# Shaping a nanobody against a PqqD family chaperone

## The starting interface

We begin with a 124-residue nanobody, modeled against a largely helical face of its target, a lasso peptide biosynthesis PqqD family chaperone from Cellulosilyticum.

The target sequence: MKKEKKLFGKEQLTLQSIVIQKKEMYLTDLDEDKVMMDLDSGNYYALNSVGASIWEAIEEAISIEAVVQKLMDEYEVEQDVCTSQVINYLQLLYNSDLIMSMN

The starting design: QVQLQESGGGLVQTGGSLRLSCKASGRLSSLNEVAWSRQAPGKQREFVASIYVATGNTYYSGSVKGRFTVSRDNAKETVYLQMNDLKPEDSAVYYCAASRGVVLGYRDSYYDYWGRGTQVTVSS

Predicted structure:
């Protein structure tokens, strides 16, 4: 069964998507942000405080909807804005092979 | 390091159109979001529109929705803002901004890179 959800080379994530960190990354601080290093590729990824909160939230398998709820508990933001910004960011991470989608 | 350079601003009559360009010195694929903001004299800078690199999704402020369209050309490393049905209230300096990380609530502090701005003036 073939599912055509092609957007920029990978399946499009939804609120029902279950995500988890694909691999352990080395984290270090840089000013107010964190730098995440993929030891296999040697690539660096900068995480602001929101990005770090998202990364921590997906340490264990979790729905994107639940990630949105966790961020709304921590940050003052409207749900529709938070939803769109979280989905777009997780899609970036997914397209970069930093996270996995389950189911 | 990404540098952003806006162009395409100018003087236009009410009801007219302009297309702004934001050229990035690096790869757009390294960014999460490219956004347009604007600032009129004596007012705070406000969000106009954005495009997310990974999804191609676009978002607009209520004041421009239906009149403005953001798009991109990855081959040229350029993001565009097509502005139609321009009104005097659209007169402002328009800024291109970009973030590598997540933006939550369109706060200026989330954007890592900013252009110098281009003036748009809409005459009545």
């Amino acid at each position: 069964m073939k599912k055509e959800k092609k957007l920029f080379g990978k399946e499009q994530l939804t609120l029902q998507s279950i995500v988890i960190q694909k691999k352990e990354m080395y984290l270090t601080d840089l000013d107010e942000d964190k730098v995440m290093m993929d030891l296999d590729s040697g690539n660096y990824y900068a995480l602001n405080s929101v990005g770090a909160s998202i990364w921590e939230a997906i340490e264990e398998a979790i729905s994107i909807e639940a990630v949105v709820q966790k961020l709304m508990d921590e940050y003052e933001v409207e749900q529709d804005v938070c939803t769109s910004q979280v989905i777009n960011y997780l899609q970036l991470l997914y397209n970069s092979d930093l996270i996995m989608s389950m189911n | 390091q990404v540098q952003l350079q806006e162009s395409g601003g100018g003087l236009v009559q009410t009801g007219g159109s302009l297309r702004l360009s934001c050229k990035a010195s690096g790869r757009l694929s390294s960014l999460n979001e490219v956004a347009w903001s604007r600032q009129a004299p004596g007012k705070q800078r406000e969000f106009v529109a954005s495009i997310y690199v990974a999804t191609g999704n676009t978002y607009y402020s209520g004041s421009v929705k239906g009149r403005f369209t953001v798009s991109r050309d990855n081959a040229k490393e350029t993001v565009y803002l097509q502005m139609n049905d321009l009104k005097p209230e659209d007169s402002a300096v328009y800024y291109c901004a970009a973030s590598r990380g997540v933006v939550l609530g369109y706060r200026d502090s989330y954007y890592d890179y900013w252009g110098r701005g281009t003036q748009v003036t809409v005459s009545s």

Every structure and outcome here is a computed prediction, plausible but untested by experiment. Residues are numbered sequentially along each chain, without an antibody numbering scheme.

From the binder's CDR3, V102 nestles against target V50, I54 and Y89 and makes a backbone hydrogen bond to target N48. Nearby, binder L104 lies among target V50, Y75, V77, C82 and Q85.

CDR2 gathers around target N88: binder Y52 rests against it, while T55 and N57 hydrogen-bond to it. Farther along that helix, binder A54 meets target Q91 and L92, and N32 of CDR1 also leans on L92.

Each round makes substitutions in the best design so far, which we call the parent sequence, and is judged against it.

## The CDR3 flank and the CDR2 patch

In round 1 we evaluate G105Y/Y110F. This binder is predicted to bind far more weakly than the parent sequence. Binder G105 only grazes target V77 and V81, and Y110 only grazes target N48, yet the variant cannot be placed reliably on the target. A ring in place of glycine may crowd the loop, though we cannot separate that from the loss of the hydroxyl at 110.

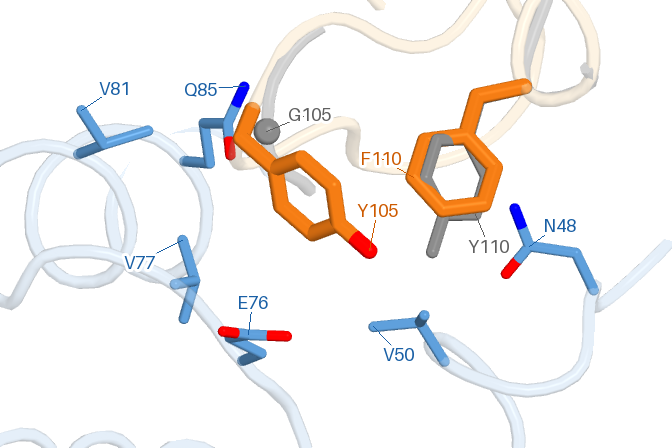
G105Y/Y110F laid onto the parent pose, with old side chains gray, new ones orange, and target residues including N48, V77 and V81 blue. These views use one predicted model apiece and draw its polar contacts as dashes; only those that persist from model to model count as bonds in the text.

Round 2, A54L/T55K/N57D, is a large predicted loss for binding. In the parent sequence, binder T55 and N57 both hydrogen-bond to target N88, with A54 against target Q91 and L92. The variant has no dependable pose. Lysine is much longer than threonine, and a charged aspartate cannot donate a hydrogen bond, so the fit around the target's amide plausibly suffers.

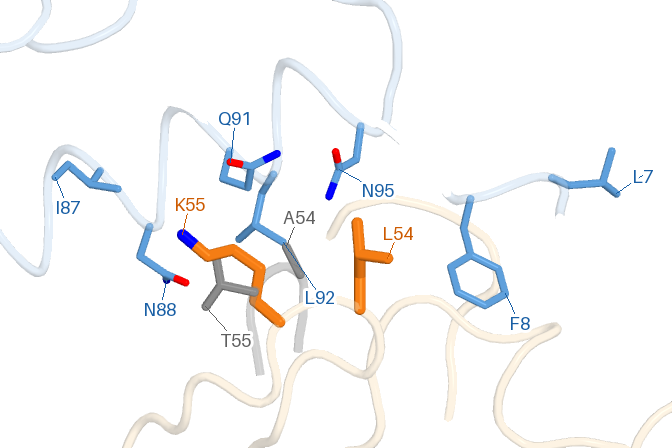
A54L and T55K, shown with target N88, Q91, L92 and N95.

Per the model, round 3's Y52M/L104S probably lowers affinity sharply. It removes both the ring resting on target N88 and the leucine lying among target V50, Y75, V77 and C82, and no convincing complex emerges. Small, polar serine seems a poor match for that greasy patch, although either substitution could be responsible.

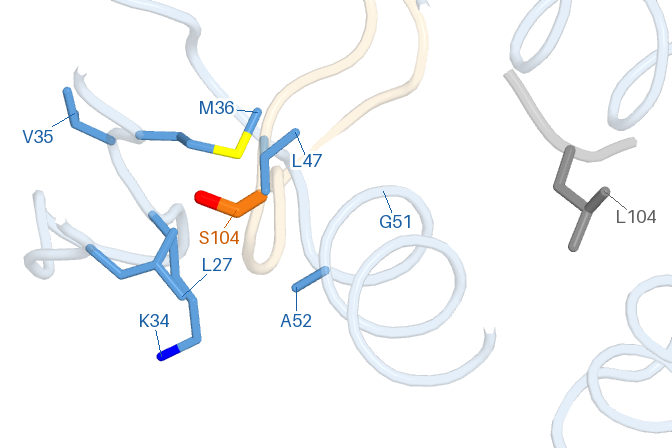
L104S laid onto the parent pose, with target M36, L47 and G51 among the residues drawn.

Round 4 sets A54M/T55W/Y106H against the parent sequence: far weaker, by prediction. Binder Y106 has no stable contact at this stage, whereas A54 and T55 sit directly on the target helix at Q91. Larger side chains may not fit there, and tryptophan gives up the threonine that bonds to target N88. With the variant's placement uncertain, this remains an inference.

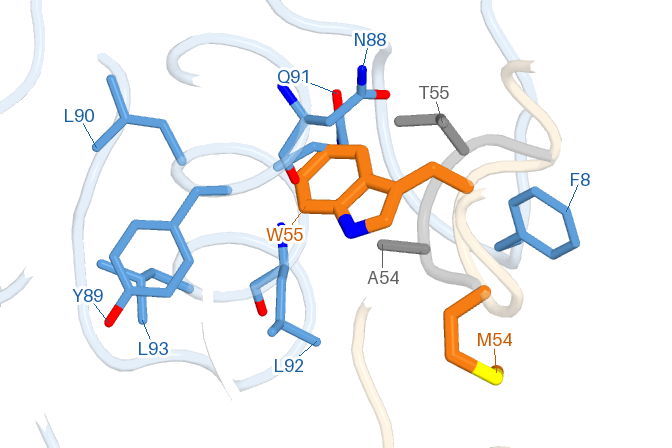
T55W and A54M laid onto the parent pose, with target N88, Q91 and L92.

## Around target Q85 and Y89

When S30L/Y52F/V102I is modeled in round 5, the complex is stabilized. Binder I102 keeps the backbone hydrogen bond to target N48 and the packing on V50, I54 and Y89, and now reaches target Q85 and V86 too. Binder F52 stays on target N88 and adds Q85. Position 30 has no lasting contact before or after.

Isoleucine keeps valine's branched shape and adds one carbon, so it may fill spare room, while phenylalanine preserves the ring at 52. Neither can take sole credit. All three substitutions pass into the new parent sequence.

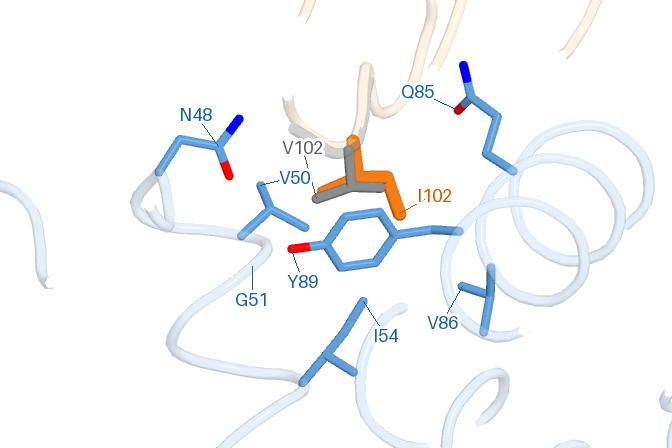
V102I among target N48, V50, I54, Q85, V86 and Y89.

For round 6 we evaluate F52N/Y110W, and this binder is expected to bind more weakly than its parent. Binder N52 still touches target N88 but loses Q85, while W110 rests on target V50 just as Y110 now does. Elsewhere, binder Y59 gains a hydrogen bond to target N88, and V103 loses its backbone bond to target Q85. The new bond apparently does not repay the looser hold around Q85.

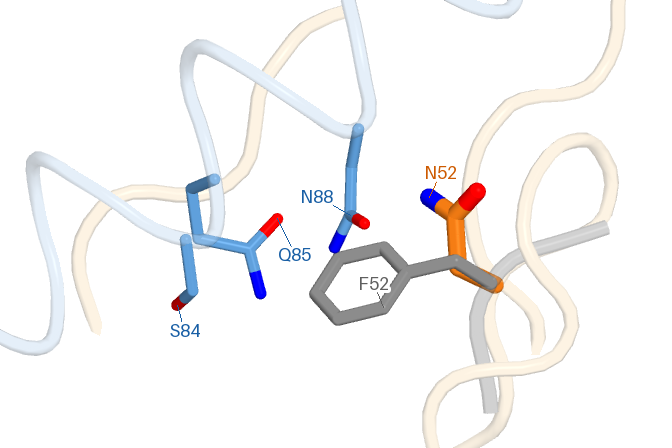
F52N beside target S84, Q85 and N88.

## The CDR3 hydrophobic patch and its neighbors

In round 7, L104A/Y106R is a heavy loss for predicted binding. In the parent sequence, binder L104 covers target V50, Y75, V77 and C82, and Y106 now lies against target V81 and Q85. The model cannot settle on a position for the variant. Alanine's single methyl group would probably leave much of the leucine's patch uncovered, but this round alone cannot clear the arginine.

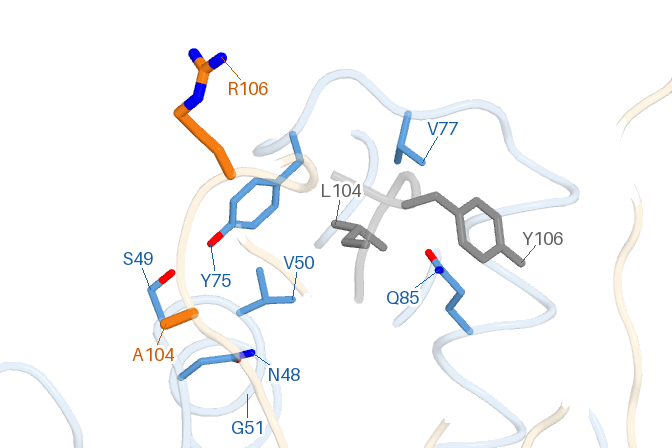
L104A/Y106R laid onto the parent pose, with target V50, Y75, V77 and Q85.

According to the model, A54G/N57T/I102F in round 8 probably cuts affinity severely. No trustworthy pose remains, so we reason from the parent. Binder I102 is surrounded by target V50, I54, Q85, V86 and Y89, where a rigid ring may be too large. The variant also drops the methyl that meets target Q91 and L92, and shortens a hydrogen-bond partner of target N88.

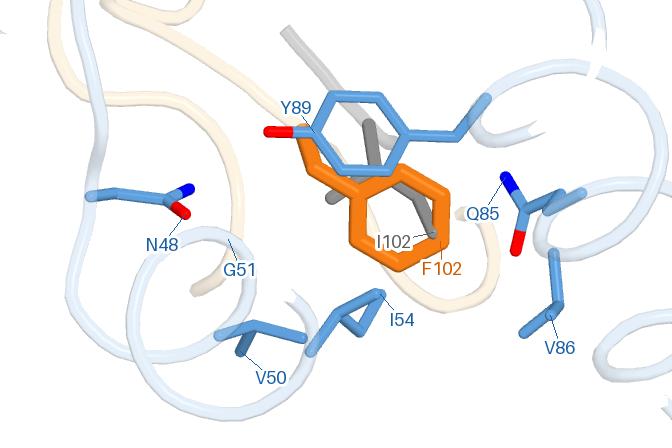
I102F with target V50, I54, Q85, V86 and Y89.

Round 9, N32H/L104I/G105M versus the parent sequence: much weaker in the prediction. The original residues all touch the target, N32 at L92, L104 at the patch around Y75, and G105 through a backbone hydrogen bond to Q85. Altered branching beside a bulkier neighbor could distort CDR3, but without a reliable complex we cannot tell which contact gives way.

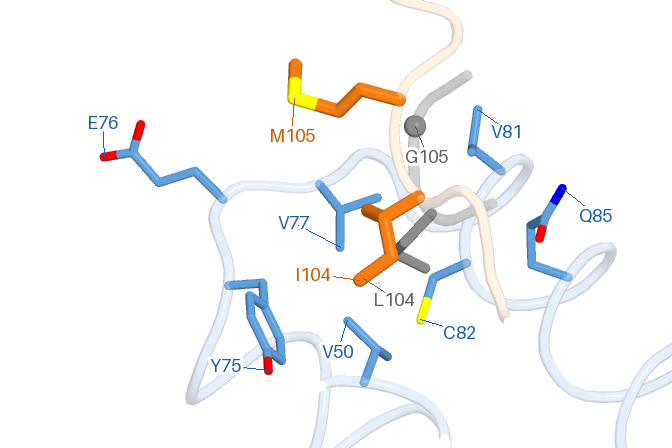
L104I and G105M with target V50, Y75, V77, C82 and Q85.

When T55N/I102S/Y106L is modeled in round 10, the complex is greatly destabilized, and its geometry becomes uncertain. Serine could in principle keep the backbone bond from binder position 102 to target N48, but it offers little nonpolar surface to target V50, I54 and Y89. Replacing binder T55 at target N88, and Y106 at target V81 and Q85, may add to the cost.

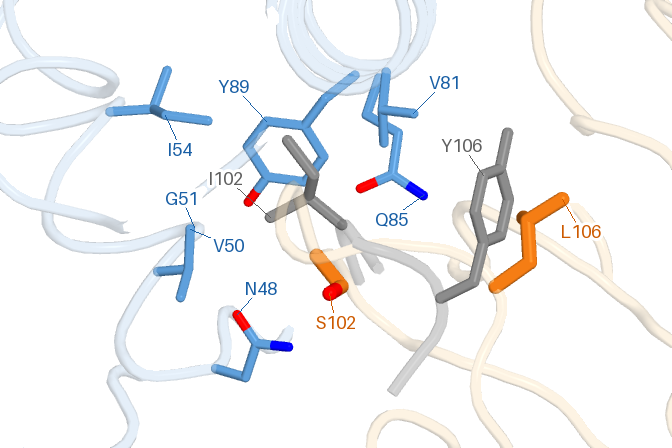
I102S and Y106L with target N48, V50, I54, V81 and Y89.

Round 11 evaluates A54F/I102T/L104F, which is computed to bind far more weakly than the parent sequence. Rings replace the methyl against target Q91 and L92 and the leucine beside target Y75, while a hydroxyl enters the nonpolar site by target I54. The variant has no credible placement. Crowding and misplaced polarity are both reasonable suspects.

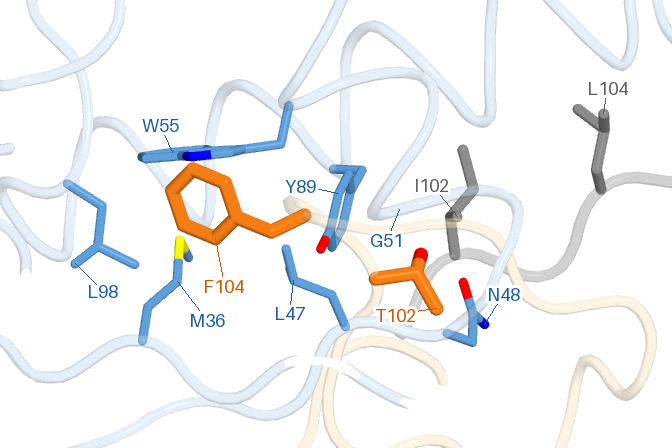
L104F and I102T laid onto the parent pose, with target residues including L47, N48, W55 and Y89.

R100K/L104I, in round 12, is a predicted loss for binding. Binder R100 brushes target A46 and L92, whereas K100 holds no consistent contact. Binder I104 keeps target V50, Y75 and V77 but exchanges C82 for L71. Leucine and isoleucine are the same size, so shape may matter here, although the lysine could share the blame. Round 9 also contains L104I and fares much worse, which suggests that its other substitutions do harm of their own.

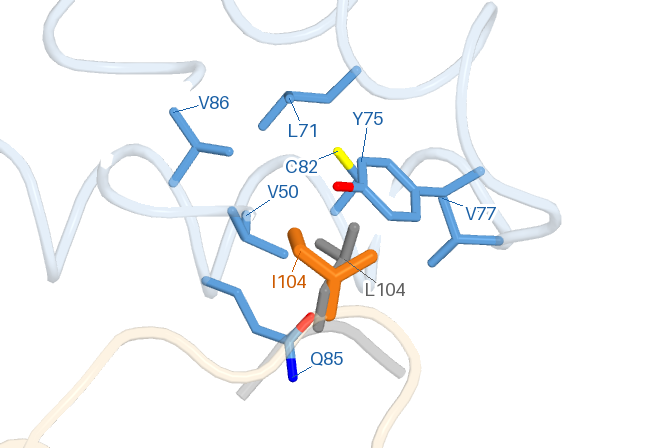
L104I among target V50, L71, Y75, V77 and C82.

## Binder position 52 and the start of CDR3

Per the model, F52L/G101T in round 13 probably lowers affinity by a wide margin. The parent's F52 spans target Q85 and N88, and its G101 skims target N48 and Y89. The variant cannot be positioned with confidence. Leucine may cover the helix less well than a flat ring does, and a branched residue at 101 may strain the backbone beside binder I102.

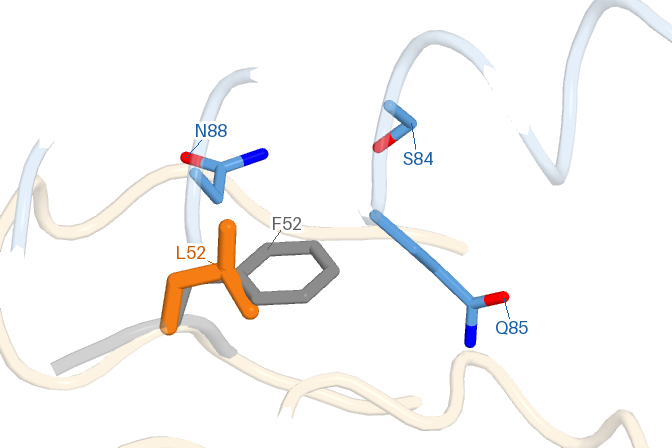
F52L laid onto the parent pose, with target S84, Q85 and N88.

Round 14 compares E33S/F52Q/G101L with the parent sequence: far weaker, as modeled. This time the nanobody adopts a different pose. Binder Q52 hydrogen-bonds to target S96 instead of resting on Q85 and N88, L101 lies against target A46, and S33 loses the faint contact that E33 makes with target Q85. The new contacts belong to another arrangement, which apparently does not make up for the one it replaces.

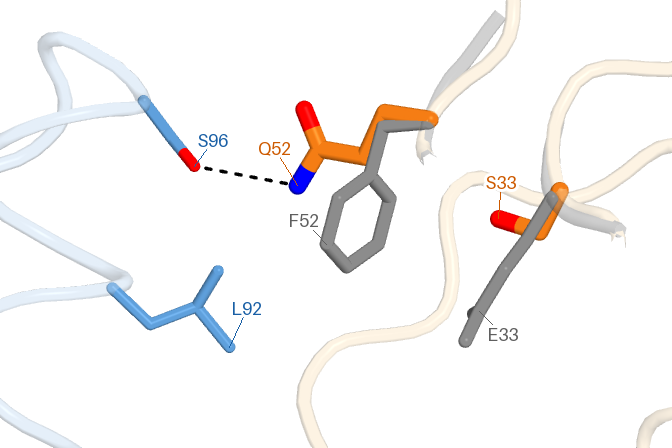
F52Q and E33S with target L92 and S96, the old binder laid onto the new pose.

## CDR3 along the edge of the site

When S99T/V103L/D108E is modeled in round 15, the complex is strongly destabilized. Binder positions 99 and 108 have no persistent target contact in either version, and L103 keeps the backbone hydrogen bond that V103 makes to target Q85. The contacts do not explain this result.

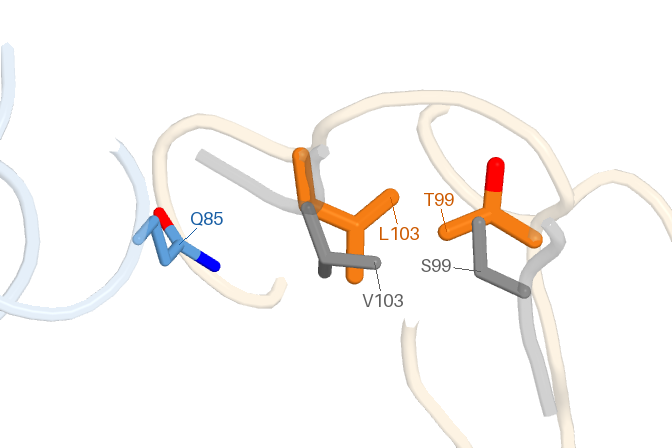
V103L and S99T, shown with target Q85.

In round 16 we evaluate G105E/Y106R. This binder is predicted to bind more strongly than the parent sequence, and it becomes the new parent. Binder G105's backbone bond to target Q85 gives way to a glancing contact between E105 and target E76. Where Y106 rests on target V81 and Q85, R106 merely brushes Q85. Binder I102 also loses target V86, and V103 loses its backbone bond to target Q85.

So the contacts thin out and do not account for the gain. The adjacent opposite charges might favor a useful loop shape, but that is speculation. Since R106 is acceptable here, at least beside E105, L104A becomes the likelier cause of the loss in round 7.

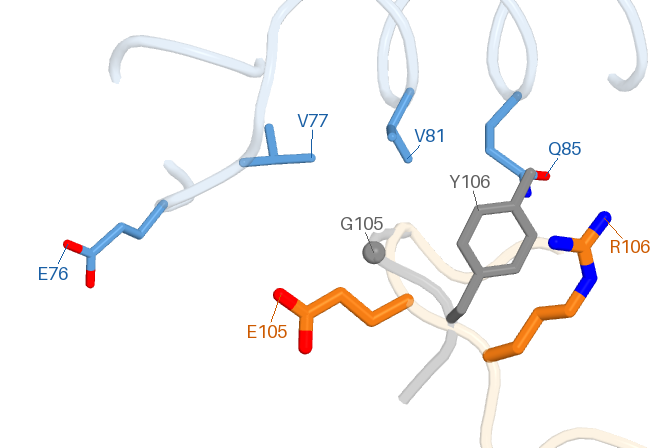
G105E/Y106R with target E76, V77, V81 and Q85.

Round 17, Y59F/I102H/V103T, is a large loss for predicted binding, with no well-defined pose. In the parent sequence, binder Y59 only skims target S84 and N88, and V103 only skims target N48 and Q85. Binder I102, however, is seated against target V50, I54, Q85 and Y89. A polar ring in that site is the natural suspect, though it is not tested alone.

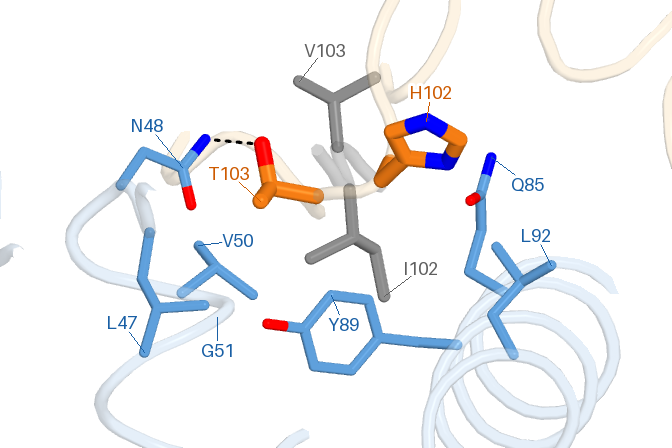
I102H and V103T with target N48, V50, Q85 and Y89.

## The whole interface

The best design overall comes from round 16 and carries S30L/Y52F/V102I/G105E/Y106R. It is predicted to bind far better than the starting design, and its modeled interface is moderately confident.

Its sequence: QVQLQESGGGLVQTGGSLRLSCKASGRLSLLNEVAWSRQAPGKQREFVASIFVATGNTYYSGSVKGRFTVSRDNAKETVYLQMNDLKPEDSAVYYCAASRGIVLERRDSYYDYWGRGTQVTVSS

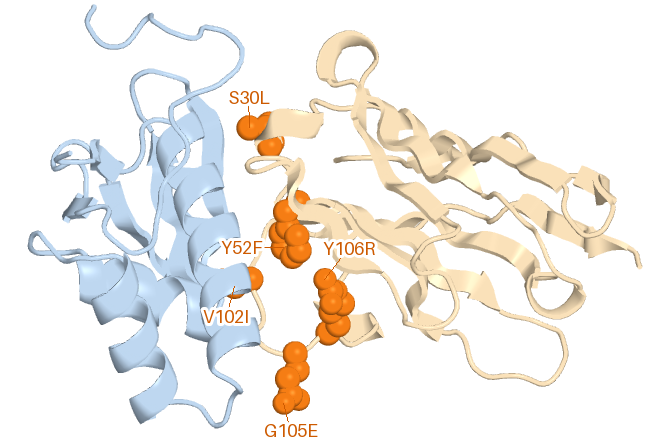
The whole final complex, with the target pale blue, the binder pale orange, and side chains that differ from the start as orange spheres.

What, then, does this target want from a binder? The predictions favor two aliphatic anchors in CDR3. Isoleucine at 102 fits against target V50, I54, Q85 and Y89 while its backbone bonds to target N48, and leucine at 104 covers target V50, Y75, V77 and C82. Every variant with a polar or aromatic residue at either position fares worse, as do those with alanine or isoleucine at 104.

Along the target helix, the predictions favor a phenylalanine at binder position 52 over target Q85 and N88, with compact hydrogen-bonding side chains, T55 and N57, around that same N88. A small A54 against target Q91 and L92, and binder N32 against L92, complete the patch. At the edge, the charged binder pair E105 and R106 is favored, for reasons the contacts leave open.

The predictions discourage bulk at binder positions 54 and 55, losing the ring at 52, and replacing G101. Because every round changes several residues together, these preferences are inferred from combinations, and they are firmest where different variants point the same way.